User: The target is a protein adenylyltransferase from Methanocorpusculaceae, possibly just one domain of it.

Target sequence: MSIRQTVLETLEHEYPYLQERFGLVQLRLFGSVSRGEDSEESDIDLLYIFKPEYETYQNLFALHEYLTELFGRKVDLVSEEWSGERFLSVVLQDAVTCSAGGMA

Starting nanobody binder, numbered sequentially along the chain: EVQLVESGGGLVQAGESLRLSCAASGSLSNILSWGWYRQPPGKQREGVAAITSSGRLFYAESVKGRFAISKANAKNTVYLQMNSLRPEDTAVYYCKVIQGRKSYWGQGTQVTVSS

Predicted complex (target, then binder):
């Protein structure tokens, strides 16, 4: 059974805090969970953009630990800013973007 | 429930090395991350290094290239190799495990680096 809906609801609820605490400009769900094709072994794959002053290893470390505990599941964080155009053209087709009032 | 016991701390001189160990016991299924944190005197606890169940590594900027985290799966033990120690590395070092939606912490081990 897919965790897609649970993940989307959790992200919608948490996103204002995630923005404030970790300085996120954007967070998007992608990969098998975003498509509803996940298994019990699938990571939760997320694309992120930080505000410039938050672009640090310490902040990425802290975000990863928070999300891992939040979901109780493996989380894979990928920088949208540092990803190649080819990779992004594929993953953004099914990506869901977080917002404080819902997911798109 | 996970119980964690750190060991290997001590007093060393700047430039020396130490290896910390964290032995895990109890119910050990579904551990997602093993990590090391430290609390310097008078400061907030901060992340040092972590290794995930998929083998991904995280390091604080201040320790990158000097510290190495590793895990011995058969022994349920995680290690922190600390090389080229500096006085600013002085802290109580804590082991942390994320299991499901909970984090567990060890009691801490003191590392003191004199100049």
């Amino acid at each position: 059974m897919s965790i897609r809906q649970t993940v989307l609801e959790t992200l919608e609820h948490e996103y204002p805090y995630l923005q404030e605490r970790f300085g996120l400009v954007q967070l998007r769900l992608f990969g098998s969970v975003s498509r509803g094709e996940d298994s019990e072994e699938s990571d939760i794959d997320l694309l992120y953009i930080f505000k410039p002053e938050y672009e640090t290893y310490q902040n990425l470390f802290a975000l990863h630990e928070y999300l891992t505990e939040l979901f109780g599941r493996k989380v894979d964080l990928v920088s949208e800013e540092w990803s190649g155009e080819r990779f992004l053209s594929v993953v953004l087709q099914d990506a869901v973007t977080c917002s404080a009032g819902g997911m798109a | 429930e996970v119980q964690l016991v750190e060991s290997g701390g001590g007093l060393v001189q700047a430039g020396e090395s130490l290896r910390l160990s964290c032995a895990a016991s109890g119910s050990l299924s579904n551990i997602l991350s093993w990590g090391w944190y430290r609390q310097p005197p008078g400061k907030q606890r901060e992340g040092v290094a972590a290794i995930t169940s998929s083998g991904r590594l995280f390091y604080a900027e201040s320790v990158k290239g000097r510290f190495a985290i590793s895990k011995a799966n058969a022994k349920n033990t995680v290690y922190l190799q600390m090389n080229s120690l500096r006085p600013e590395d002085t802290a109580v070092y804590y082991c942390k495990v994320i299991q499901g939606r909970k984090s567990y912490w060890g009691q801490g081990t003191q590392v003191t680096v004199s100049s």

Advisor: All structures and changes in binding here are computed predictions, not laboratory measurements.

User: What does W34M+S53A+R56N do to the binder? W34 in CDR1 has no steady target contact. In CDR2, S53 grazes target K74, while R56 forms a salt bridge with target D76 and a hydrogen bond to the L77 backbone.

Advisor: The modelled interface improves, and this design becomes the incumbent. A53 packs on K74, perhaps because a methyl suits lysine's hydrocarbon stem. N56 only brushes D76, M34 makes no steady contact, and binder E61 gains packing on target T56. No single replacement can take the credit, but the salt bridge appears dispensable.

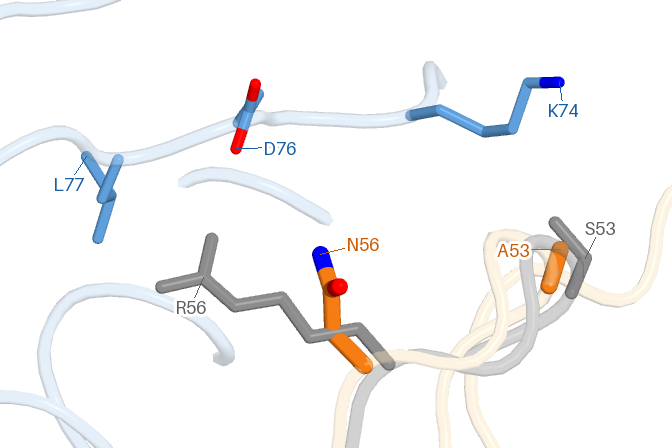
R56N and S53A beside target K74, D76 and L77, with old side chains gray, new ones orange and target residues blue. Here and below, any dashes link polar atoms that lie close in one sampled model; a bond that most other predictions lack is treated as absent in the text.

User: And T52E+F58R+S103M? In CDR2, T52 packs on target H64, and F58 on L60, F61 and H64. S103 in CDR3 hydrogen-bonds to target E69.

Advisor: The nanobody is much less likely to bind, by the model, and has no reliable pose. Putting charges against a largely hydrophobic patch and removing a hydroxyl could each contribute.

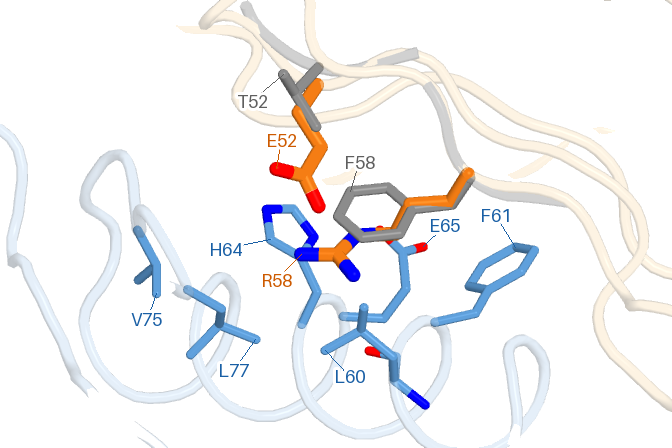
F58R and T52E laid onto the earlier pose, near target L60, F61, H64 and E65.

User: What about T52N+K96Y+I98N? T52 rests on target H64. In CDR3, K96 forms a salt bridge with target E65, and I98 packs on E65, T68 and E69.

Advisor: The modelled interface deteriorates sharply, leaving no dependable placement. Tyrosine cannot supply lysine's charge, and asparagine is a polar substitute for isoleucine, so CDR3 may lose its hold on the target helix.

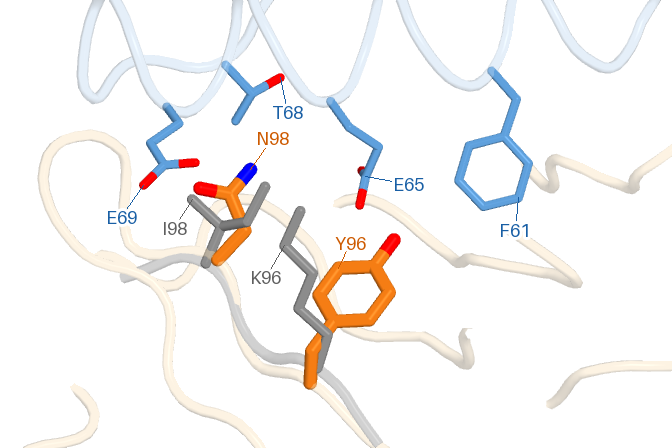
I98N and K96Y laid onto the earlier pose, near target F61, E65, T68 and E69.

User: How does F58W fare alone? The binder's phenylalanine lies against target L60, F61 and H64.

Advisor: By the model, binding becomes far less likely, and no convincing complex forms. Tryptophan is still aromatic, so its wider double ring is probably the problem.

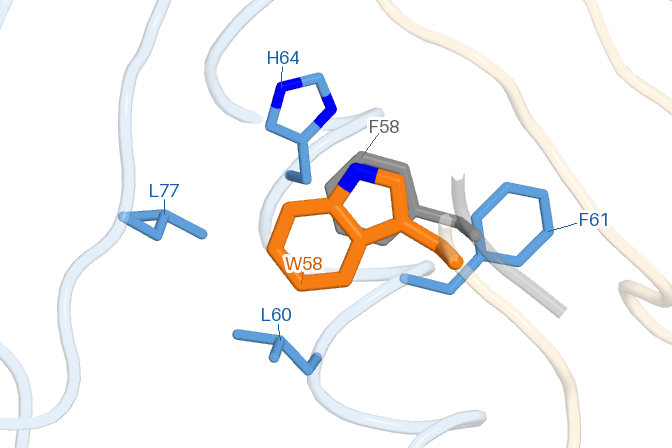
F58W beside target L60, F61, H64 and L77.

User: And T52A, where the binder's threonine packs on target H64?

Advisor: This design is more likely to bind, by the model, and takes over as incumbent. A52 hardly touches H64, and binder E61 loses its packing on target T56. Those losses do not explain the gain, though a smaller side chain may let CDR2 settle more comfortably.

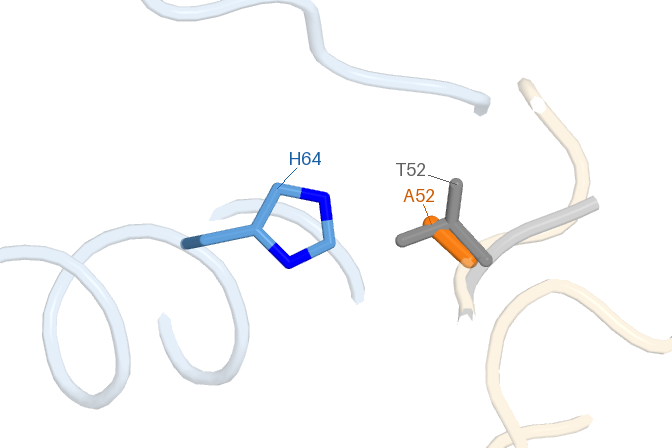
T52A beside target H64.

User: What happens with S54D? This CDR2 serine only skims target K74.

Advisor: The modelled interface deteriorates markedly. D54 finds no steady partner, despite the nearby lysine. Target D43 is also close, so repulsion between the aspartates is a plausible cause.

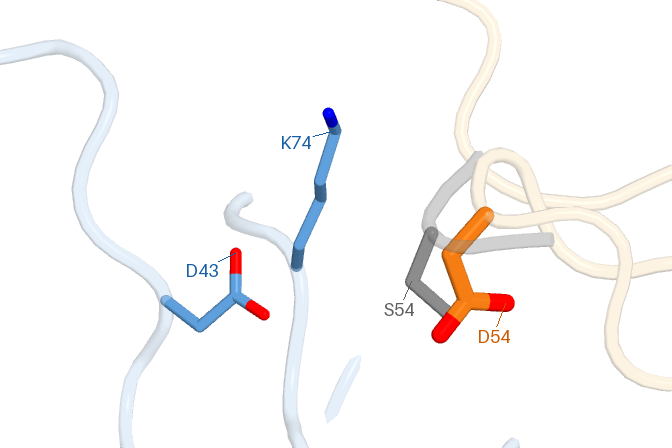
S54D near target D43 and K74.

User: How about L28I+S54N+F58Y? L28 in CDR1 has no steady target contact, S54 skims target K74, and F58 now packs on target F61 and H64.

Advisor: The modelled interface improves, making this the incumbent. N54 hydrogen-bonds to target D43 and the V75 backbone, and binder N56 gains a hydrogen bond to target D76. Y58 packs on L60, F61 and H64, while I28 makes no steady contact.

Asparagine is shaped like aspartate but is neutral and donates hydrogen bonds, which could explain their different fates at 54. Tyrosine keeps a single ring at 58. The gain, however, belongs to the replacements as a set.

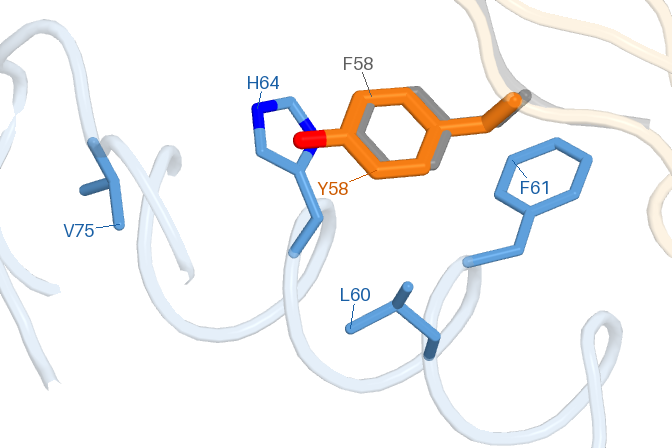
F58Y beside target L60, F61, H64 and V75.

User: What does S103M do on its own? The binder's serine hydrogen-bonds to target E69.

Advisor: It makes the nanobody far less likely to bind, by the model, with no trustworthy pose. Methionine is longer and lacks the hydroxyl, suggesting that E69 needs a compact hydrogen-bond donor opposite it.

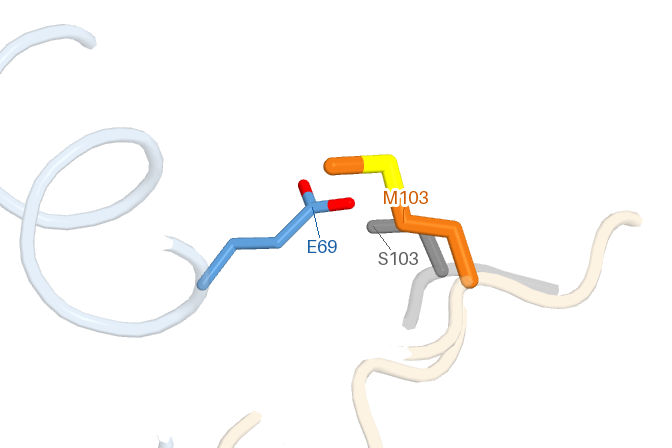
S103M laid onto the earlier pose, beside target E69.

User: And L32Y+K102H+S103R? L32 in CDR1 packs on target T68, G72 and R73. In CDR3, K102 brushes target E69 and S103 hydrogen-bonds to it.

Advisor: The modelled interface deteriorates severely, and the binder's placement is uncertain. Arginine could in principle pair with E69, but it and the tyrosine may be too bulky here. Histidine also gives up most of lysine's positive charge.

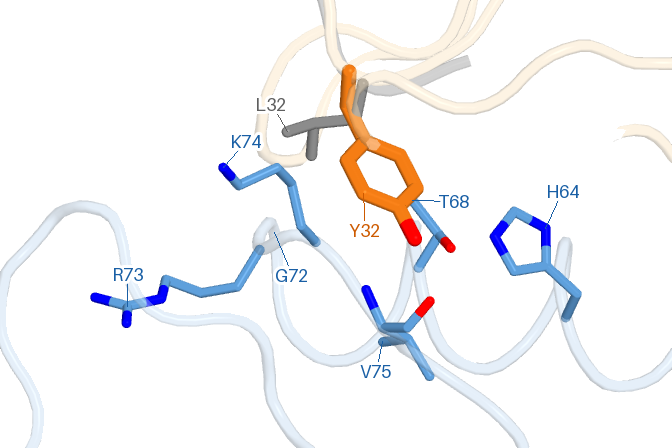
L32Y laid onto the earlier pose, near target T68, G72, R73 and K74.

User: What about A52L? The binder's alanine has only slight contact with target H64.

Advisor: By the model, this design is much less likely to bind. L52 packs on target F61 and H64, binder Y58 reaches target Q58, and the S103 backbone bonds to target E69. But hydrogen bonds disappear between binder Y37 and target E65, the binder's G47 backbone and target Q58, and binder N54 and target D43. Leucine seems to wedge the surfaces out of alignment, so extra local packing comes at a cost elsewhere.

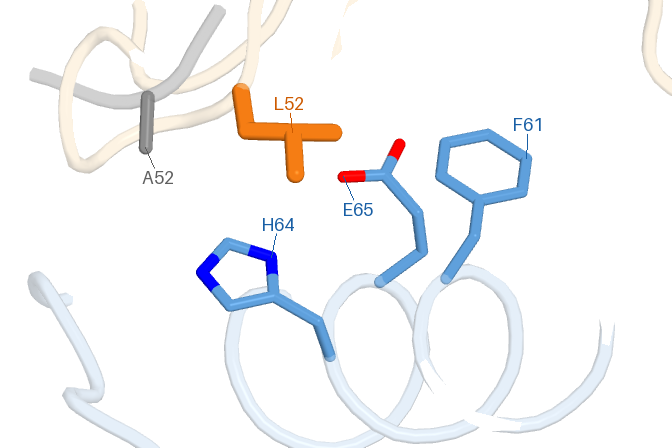
A52L beside target F61, H64 and E65.

User: How does L32F+Y58D+K96N fare? L32 sits on target T68, G72 and R73, Y58 covers target L60, F61 and H64, and K96 pairs with target E65.

Advisor: The modelled interface deteriorates greatly, with no credible arrangement of the chains. An acid replaces the ring on the hydrophobic patch, the lysine's charge goes, and position 32 grows. Any of these could be responsible.

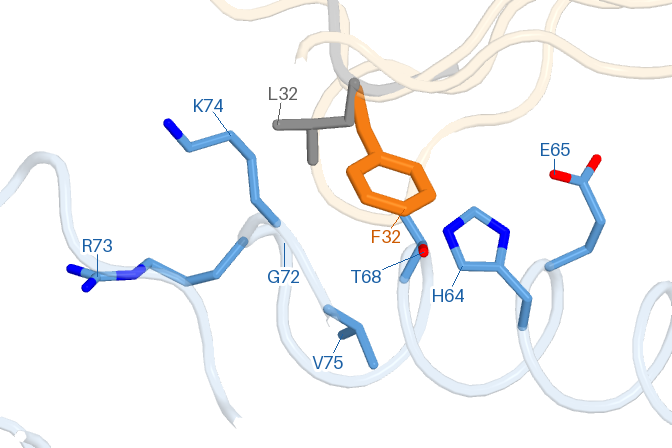
L32F laid onto the earlier pose, near target T68, G72, R73 and V75.

User: And L32F+A50V+G100N? L32 has those same contacts, A50 in CDR2 packs on target F61, and G100 in CDR3 lightly touches target T68, E69 and G72.

Advisor: Binding is far less likely, by the model, and no firm pose emerges. Every replacement adds bulk close to the target, so crowding is a reasonable guess. Losing glycine may also restrict the loop's turn.

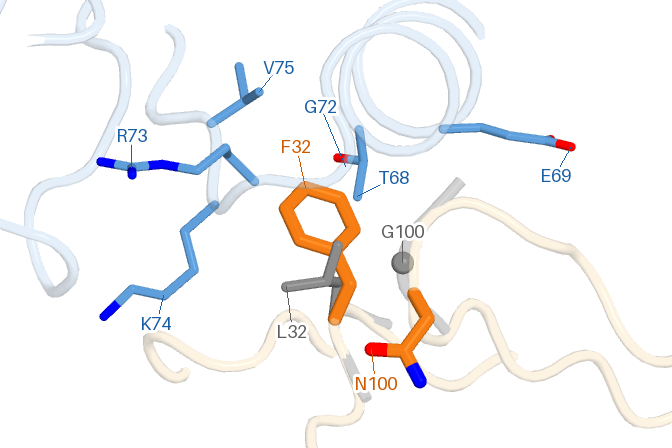
L32F and G100N laid onto the earlier pose, near target T68, E69, G72 and R73.

User: What of A50M+N54G+I98M? A50 rests on target F61, N54 bonds to target D43 and the V75 backbone, and I98 lies on target E65, T68 and E69.

Advisor: There is a large deterioration in the modelled interface, and the pose is unresolved. Glycine cannot make asparagine's side-chain bonds, while the methionines may fit poorly in spaces that suit alanine and branched isoleucine.

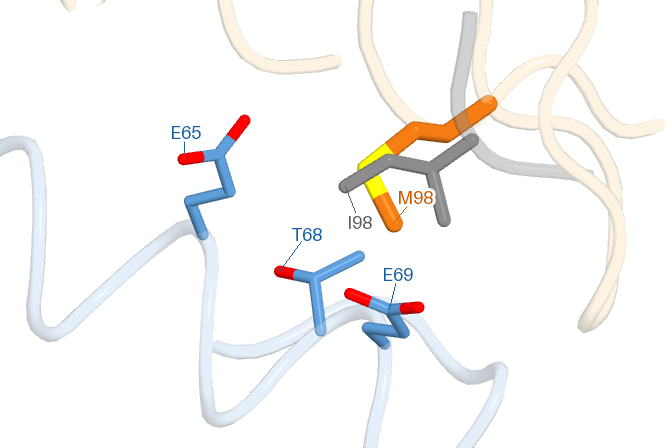
I98M beside target E65, T68 and E69.

User: And S33R+N54Q+R101L? S33 in CDR1 hydrogen-bonds to target E65, and N54 to D43 and the V75 backbone. R101 in CDR3 bonds to the target's L70 backbone and packs on F71.

Advisor: The model makes this design much less likely to bind and cannot place it reliably. Leucine loses arginine's hydrogen-bonding group, and the longer side chains at 33 and 54 may overshoot their partners.

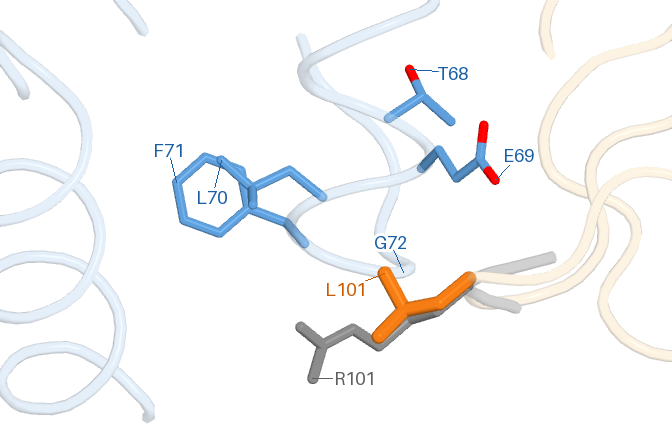
R101L laid onto the earlier pose, near target E69, L70, F71 and G72.

User: What does A53L+Y59K+R101K do? A53 packs on target K74, Y59 in CDR2 grazes target Y57, Q58 and F61, and R101 meets the target's L70 backbone and F71.

Advisor: The modelled interface deteriorates steeply, with no settled pose. Lysine keeps the charge at 101 but lacks arginine's flat guanidinium group, which may matter near F71. Added bulk at 53 or the lost ring at 59 could equally be the cause.

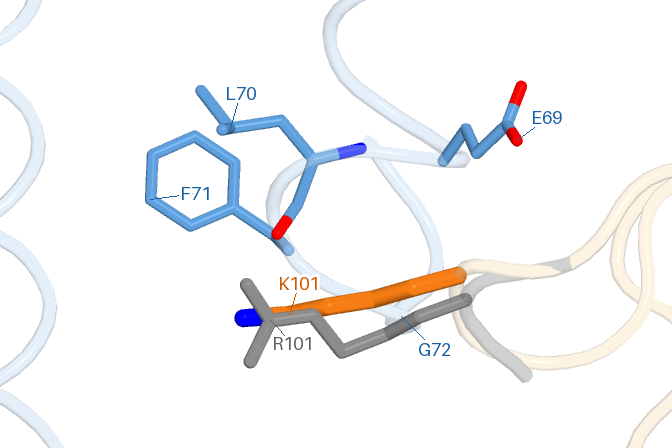
R101K laid onto the earlier pose, near target E69, L70, F71 and G72.

User: How about S103L, replacing the binder serine that hydrogen-bonds to target E69?

Advisor: It is far less likely to bind, by the model, and the pose is unreliable. Like methionine, leucine puts a larger, nonpolar side chain against a carboxylate, strengthening the case for a small polar residue.

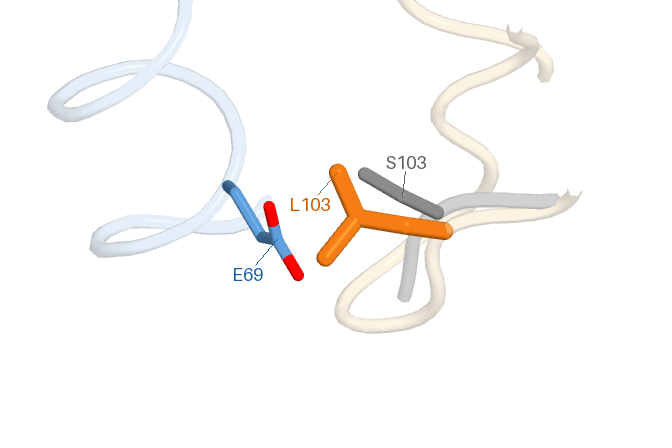
S103L laid onto the earlier pose, beside target E69.

User: And S33G? This binder serine hydrogen-bonds to target E65.

Advisor: The modelled interface deteriorates drastically, and no well-defined complex remains. Glycine adds no bulk, so the likely causes are the missing hydroxyl and a more flexible CDR1.

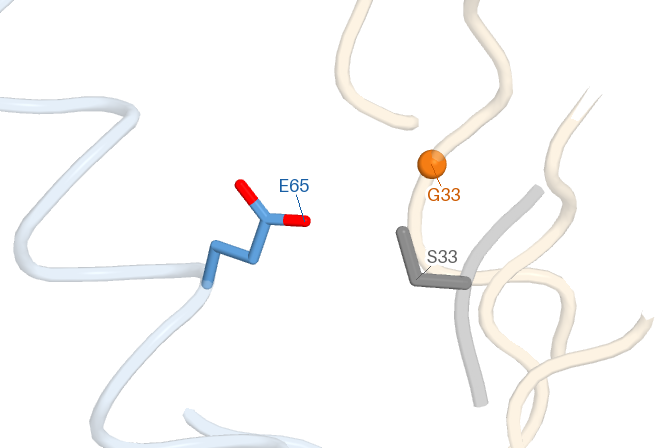
S33G beside target E65.

User: What about A52T+Y59K+I98F? A52 just reaches target H64, Y59 brushes target Y57, Q58 and F61, and I98 packs on target E65, T68 and E69.

Advisor: By the model, the nanobody is much less likely to bind, with no secure placement. Restoring threonine undoes an earlier gain, but previous incumbents tolerate it. That points more toward the lysine at 59 or a ring crowding the helix at 98.

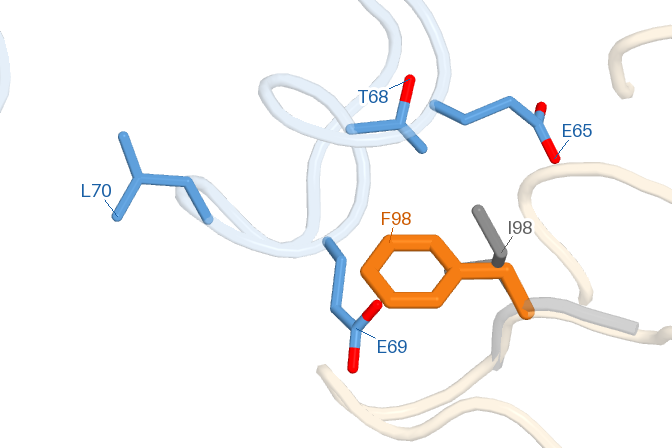
I98F laid onto the earlier pose, near target E65, T68, E69 and L70.

User: And A53V+Y58P+I98V? A53 lies on target K74, Y58 on target L60, F61 and H64, and I98 on target E65, T68 and E69.

Advisor: The modelled interface deteriorates heavily, leaving the pose in doubt. Proline removes the aromatic ring and may distort the binder's strand, so this says little about either valine.

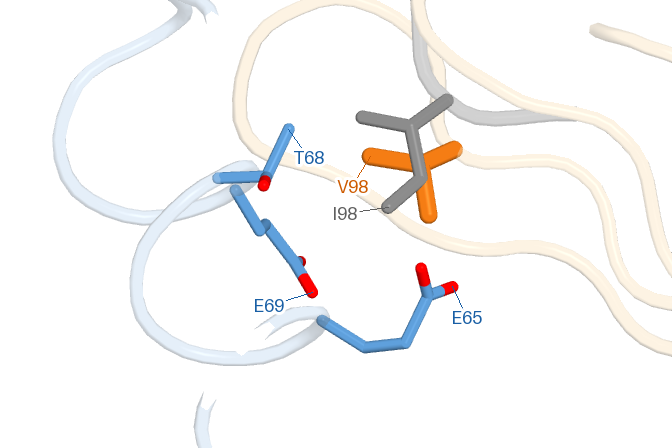
I98V beside target E65, T68 and E69.

User: Which design comes out best overall?

Advisor: The incumbent carrying L28I+W34M+T52A+S53A+S54N+R56N+F58Y. By the model, it is far more likely to bind than the starting nanobody, and its predicted interface is confident.

Final sequence: EVQLVESGGGLVQAGESLRLSCAASGSISNILSMGWYRQPPGKQREGVAAIAANGNLYYAESVKGRFAISKANAKNTVYLQMNSLRPEDTAVYYCKVIQGRKSYWGQGTQVTVSS

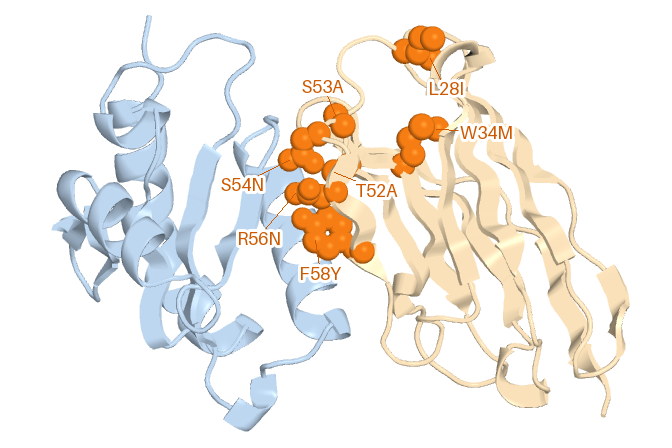
The whole final complex, with the target pale blue, the binder pale orange and side chains that differ from the start as orange spheres.

User: So what does this target want from a binder?

Advisor: The predictions favor a close fit along the target helix from Y57 to F71. Its L60, F61 and H64 patch suits a single aromatic ring at binder 58, with alanines at 50 and 52. Target E65 takes hydrogen bonds from binder S33 and Y37 and a salt bridge from K96, while target E69 favors serine at 103.

Beyond the helix, neutral asparagines at binder 54 and 56 meet target D43, the V75 backbone and D76, and A53 rests on target K74. Binder L32 and I98 supply aliphatic packing around target T68, R101 reaches target L70 and F71, and framework G47, E61 and K64 meet the target around Y57 and Q58. These are features of the best model, most of them not tested individually.

The clearest things to avoid, by the predictions, are tryptophan at binder 58, leucine at 52, aspartate at 54, glycine at 33, and methionine or leucine at 103. Aromatics at 32 and replacements at 50, 96, 98 and 101 also fare poorly, but only in combinations, so those warnings are less certain.